Fitting a minibinder to a highly charged helical surface

How do you grip a helical surface where a few greasy side chains sit among many charged ones? Covering hydrophobic groups is usually favorable, but stripping water from their charged neighbors costs energy unless they find new partners. That is the problem posed by our target, a DUF3847 domain-containing protein from Eubacteriales.

Target sequence: MGLNEVTAGMTPQEKEIYFAHMEKRHKEEAEKIQLERERTRAYKESLIQDILAKGYNHNRYTEEQLRSKSIRVLEMMW

Starting minibinder, 86 residues: SNDDDDDDDDEQLRIILQIIIADIEYLDNLLRQLYEMYYLLVNDDDPFYGDEDEADNYLEMIEETHEEFFQRMDEAISILRALRSQ

In each round, a script makes one or more replacements in the baseline, the best design so far. All structures and binding effects here are computed predictions, not experimental measurements.

1. With valine in place of the binder's Ile21, we'd expect binding on par with the baseline's. Both side chains reach from helix 1 to the target's Leu3, Asn4 and Phe19, so the extra carbon of isoleucine seems dispensable. The baseline keeps Ile21.

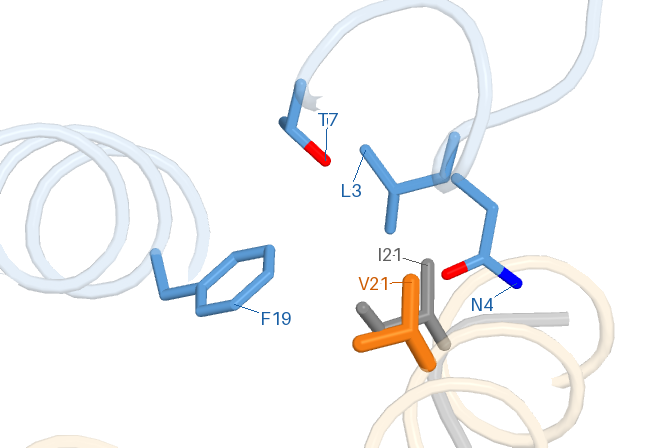
Valine (new, orange) in place of Ile21 (old, gray), with the target's Leu3, Asn4, Thr7 and Phe19 in blue. Each close-up shows one of several predicted models, with close polar atoms joined by dashes; the text goes by what most predictions agree on, which may be fewer bonds.

2. With valine in place of Ile24, glutamate for Asp28, aspartate for Tyr35 and proline for Ile77 in the binder, the complex is predicted to hold far less tightly. No reliable pose emerges. Plausible causes include disturbing the hydrogen bonds from Asp28 and Tyr35 to the target's His26, or kinking helix 2 with proline, but no replacement is isolated.

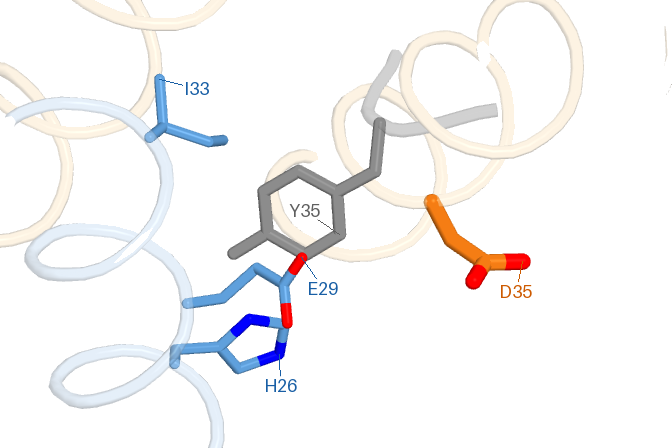
Aspartate in place of Tyr35, overlaid on the earlier pose beside the target's His26, Glu29 and Ile33.

3. If the binder takes on tyrosine in place of Leu80, its predicted engagement is badly impaired. Leucine, on helix 2, nestles among the target's Pro12, Lys15, Glu16 and Phe19, while tyrosine reaches only Pro12. Helix 1 also loses hold of the target's Asn4, suggesting that a poor local fit disturbs both helices.

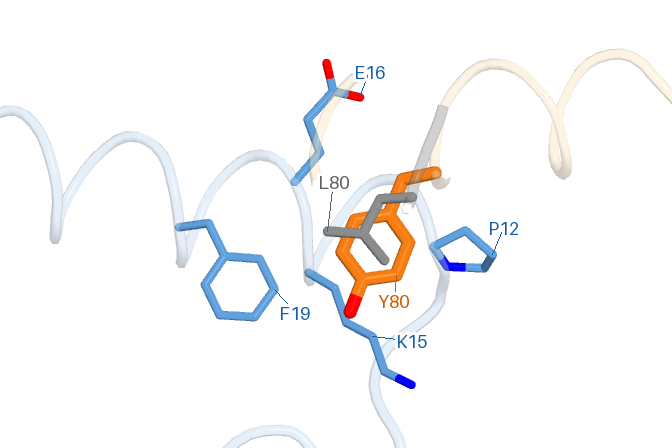
Tyrosine in place of Leu80, with the target's Pro12, Lys15, Glu16 and Phe19.

4. With valine in place of the binder's Glu25, predicted binding goes down. This helix 1 glutamate lies against the target's Gly2 and Leu3 and hydrogen-bonds to the Leu3 backbone. Valine keeps only the packing on Leu3, and its inability to make that bond probably contributes to the drop.

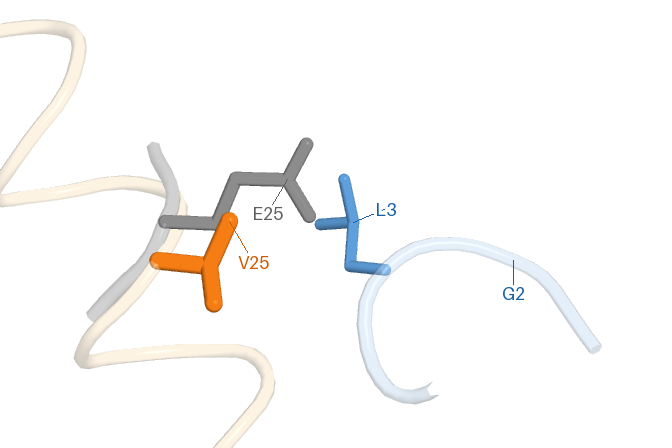
Valine in place of Glu25, beside the target's Gly2 and Leu3.

5. Carrying phenylalanine in place of Tyr49, the binder is expected to attach about as firmly as before. In this baseline, the loop tyrosine only grazes the target's Arg72, and phenylalanine makes no lasting contact, so there is apparently little to lose. Tyr49 stays.

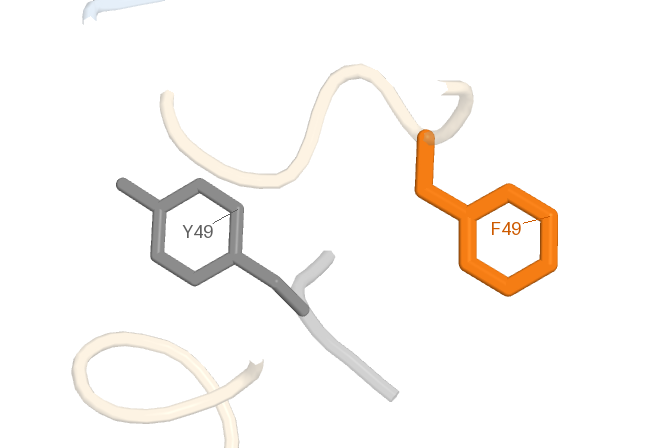
Phenylalanine in place of Tyr49, with the old binder overlaid on the new pose and no target residue near enough to draw.

6. Scoring of aspartate in place of the binder's Leu59 puts it above the baseline in predicted binding. Leucine on helix 2 rests against the target's Arg37, and aspartate touches both Arg37 and Ile33. A negative charge plausibly suits the arginine, although no salt bridge appears here. The binder's Tyr38 also gains packing on the target's Arg37 and a hydrogen bond to Glu36, while its Phe70 and Arg84 lose some packing. Asp59 joins the baseline.

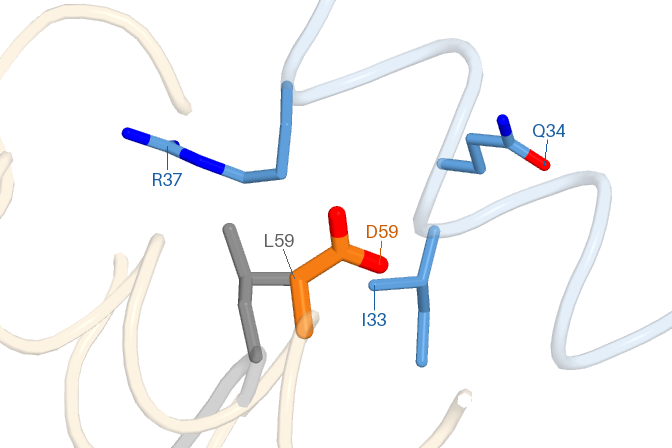
Aspartate in place of Leu59, with the target's Ile33, Gln34 and Arg37.

7. For the binder with serine in place of Gln18, glutamine for Glu63, phenylalanine for Met73 and methionine for Ile77, we'd expect stronger binding than the baseline's. Ser18 keeps the backbone hydrogen bond to the target's Asn4 and also bonds through its side chain. Unlike the unengaged glutamate, Gln63 bonds to the target's Ala30 backbone and touches Gln34. Phe73 covers the target's Phe19, Ala20 and Glu23, where methionine met Phe19 and Met22, and Met77 reaches Phe19 as well as Glu16. Together these gains seem to outweigh losses such as the salt bridge from the binder's Arg81 to the target's Glu16. All four carry forward, with no way to divide the credit.

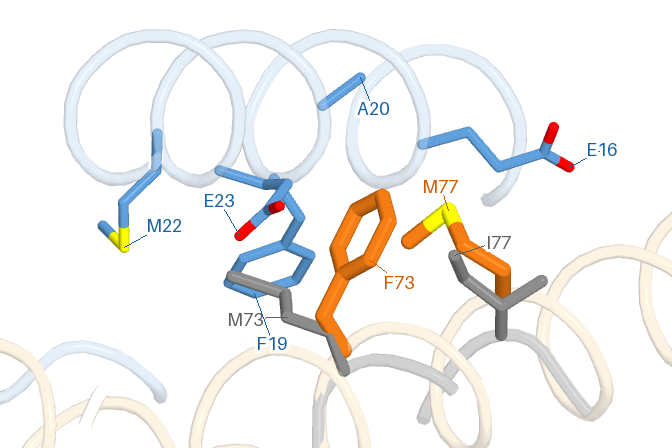
Phenylalanine in place of Met73 and methionine in place of Ile77, with the target's Glu16, Phe19, Ala20, Met22 and Glu23.

8. With leucine in place of the binder's Ala55, the modelled complex holds about as tightly as the baseline. Either side chain on helix 2 leans on the target's Arg37, and the added bulk finds no new partner. Ala55 remains.

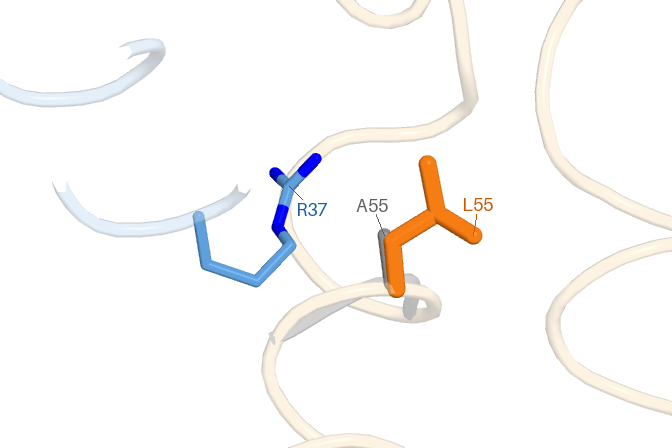
Leucine in place of Ala55, next to the target's Arg37.

9. If the binder takes on phenylalanine in place of Leu80, its engagement is predicted to be preserved. The ring keeps the target's Pro12, Lys15 and Glu16 and adds Phe19, while the binder's Ile24 slips off the target's Leu3. The contrast with round 3 suggests that tyrosine's hydroxyl is the difficulty there, though the baselines differ. Leu80 is retained.

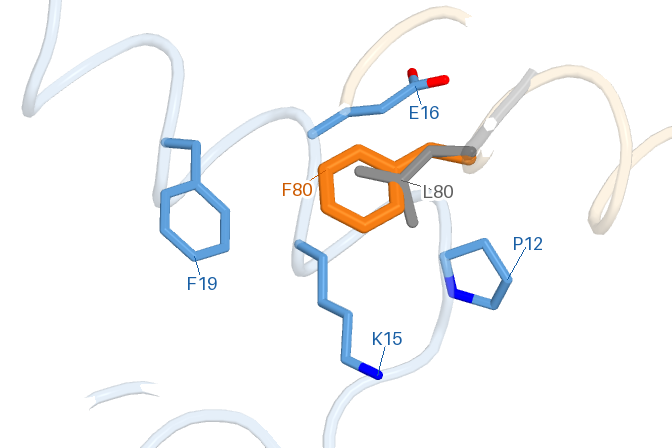
Phenylalanine in place of Leu80, among the target's Pro12, Lys15, Glu16 and Phe19.

10. With methionine in place of Leu31, glutamate for Tyr35, phenylalanine for Tyr38 and tyrosine for Arg81 in the binder, computed binding falls steeply. There is no dependable pose to inspect. In the baseline, Tyr35 spans the target's His26, Glu29 and Ile33, so glutamate would remove a ring and bring like charge toward Glu29. Phe38 also lacks the hydroxyl that bonds to the target's Glu36. Either could contribute.

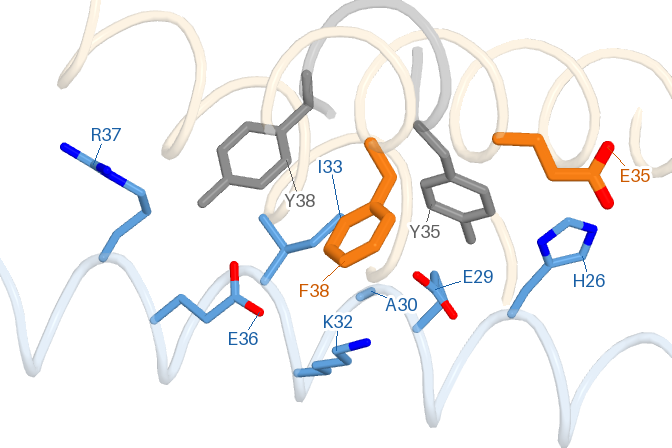
Glutamate in place of Tyr35 and phenylalanine in place of Tyr38, overlaid on the earlier pose near the target's His26, Glu29, Ile33, Glu36 and Arg37.

11. Carrying aspartate in place of Glu25, lysine for Tyr38, tyrosine for Phe70 and methionine for Phe73, the binder is expected to attach much less firmly. Lys38 merely brushes the target's Ile33, giving up tyrosine's contacts with Glu36 and Arg37. Asp25 loses the target's Gly2, and Met73 loses its Ala20. Tyr70 does reach the target's Lys27, and the binder's Asp59 forms a salt bridge with Arg37, but these gains apparently cannot compensate.

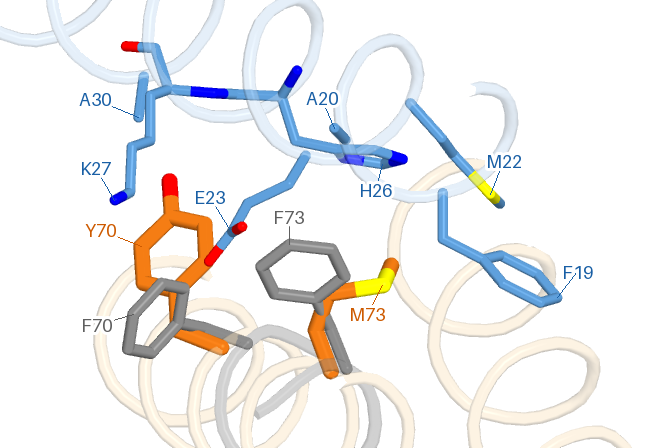
Methionine in place of Phe73 and tyrosine in place of Phe70, with target residues including Phe19, Ala20, Glu23 and Lys27.

12. Scoring of asparagine in place of the binder's Gln63 puts its predicted binding level with the baseline's. The shorter amide only skims the target's Ala30 and Gln34 and loses the backbone hydrogen bond. That bond may matter little, or new packing of the binder's Asp59 on Gln34 may offset it. Gln63 stays.

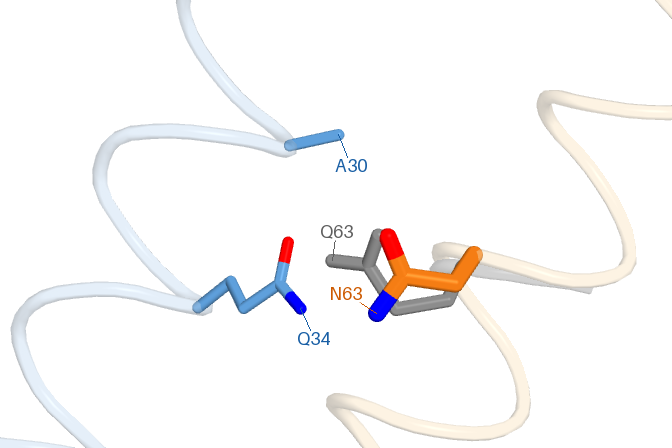
Asparagine in place of Gln63, beside the target's Ala30 and Gln34.

13. With arginine in place of the binder's Leu17, we'd expect far weaker binding. This helix 1 leucine hardly meets the target's Lys15, and arginine only grazes its Val6 and Gly9, so direct contacts explain little. The pose shifts, however, and despite new salt bridges elsewhere, the binder's Ser18 and Ile21 let go of the target's Asn4. A long, charged side chain may unseat this end of the interface.

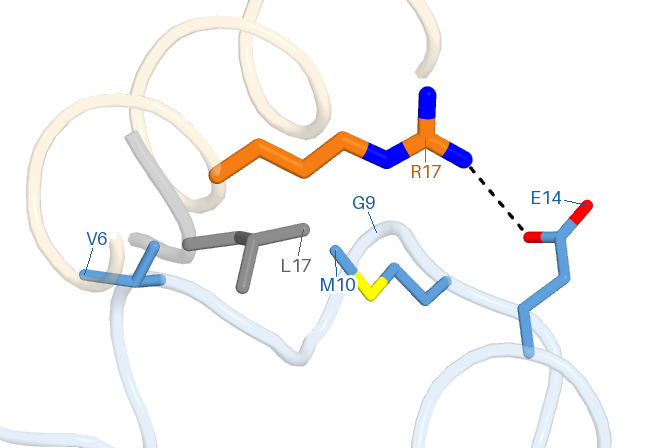
Arginine in place of Leu17, with the old binder overlaid on the new pose near the target's Val6, Gly9, Met10 and Glu14.

14. With lysine in place of the binder's Tyr49, the complex is predicted to hold far less tightly. Unlike in round 5, the baseline's tyrosine now lies against the target's Arg72 and Glu75 and hydrogen-bonds to Glu75. Lysine only brushes the target's Ile71, and some hydrogen bonding to Asn4 and Glu36 disappears too. Losing the ring and bringing positive charge near Arg72 may both hurt.

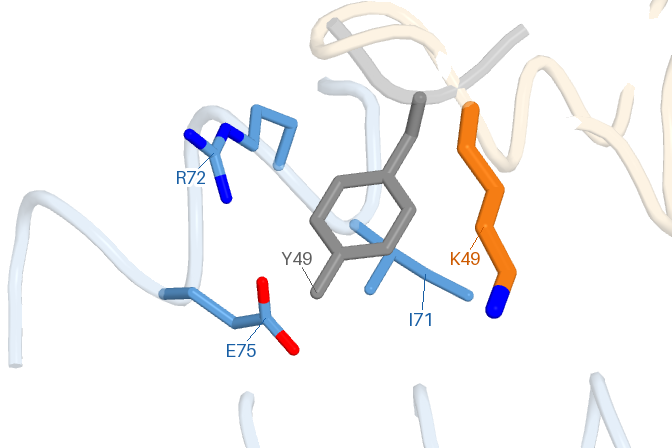
Lysine in place of Tyr49, with the target's Ile71, Arg72 and Glu75.

15. If the binder takes on threonine in place of Tyr35, tyrosine for Phe70, serine for Phe73 and tyrosine for Leu80, its modelled engagement is severely impaired. The pose is too uncertain to read. Small polar side chains at 35 and 73 would probably leave the target's His26 and Phe19 less covered, and Tyr80 is unfavorable by itself in round 3.

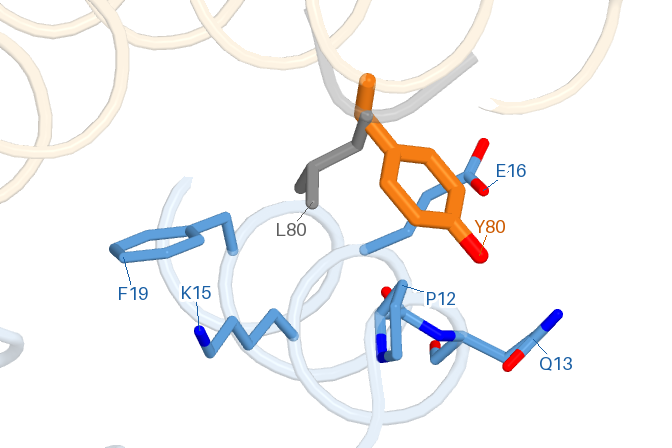
Tyrosine in place of Leu80, near the target's Pro12, Gln13, Lys15, Glu16 and Phe19.

16. With valine in place of Ile21, phenylalanine for Ile62, alanine for Leu80 and arginine for Leu83 in the binder, predicted binding drops sharply. No trustworthy pose results. Val21 alone is tolerated in round 1, which points toward the others or their combination. Phe62 might crowd the target's Ala30 and Ile33, Ala80 might leave a gap by its Pro12, Lys15 and Glu16, and Arg83 adds charge nearby.

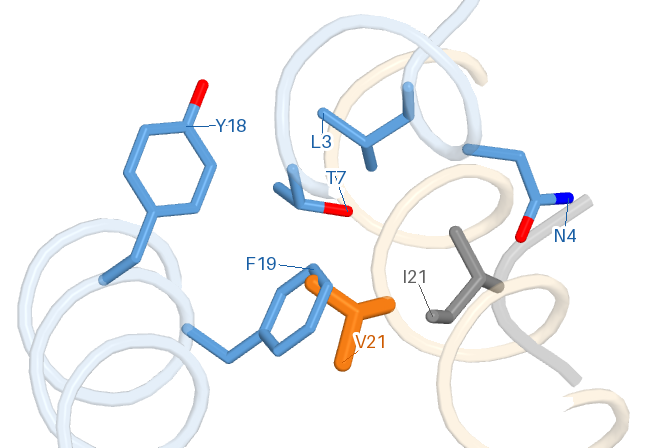
Valine in place of Ile21, overlaid on the earlier pose with the target's Leu3, Asn4, Thr7, Tyr18 and Phe19.

The best design is the baseline from round 7, carrying Ser18, Asp59, Gln63, Phe73 and Met77. Its predicted binding is far better than the starting design's, and its interface is modelled with confidence.

Final sequence: SNDDDDDDDDEQLRIILSIIIADIEYLDNLLRQLYEMYYLLVNDDDPFYGDEDEADNYDEMIQETHEEFFQRFDEAMSILRALRSQ

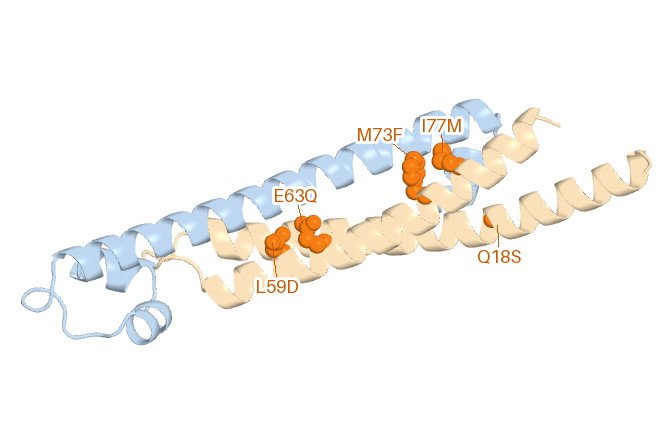
The final complex, with the target in pale blue, the binder in pale orange and side chains that differ from the start as orange spheres.

What does this target want from a binder? The predictions favor hydrophobic cover around its Leu3 and Phe19, supplied by the binder's Ile21, Ile24, Phe73 and Met77, with leucine or phenylalanine nearby at position 80. Polar partners border that cover: the binder's Ser18, Glu25 and Asp28 bond to the target's Asn4, Leu3 backbone and His26, respectively. Tyrosines at binder positions 35, 38 and 49 combine packing with hydrogen bonds, although the evidence for 35 and 38 comes only from grouped replacements. Beside the target's Arg37, aspartate is favored over leucine at binder position 59.

On the binder, the predictions argue against arginine at 17, valine at 25, lysine at 49 and tyrosine at 80, and more tentatively against removing the rings at 35, 38 and 73. Modest size changes at 21, 55 and 63 appear tolerated but bring no predicted gain.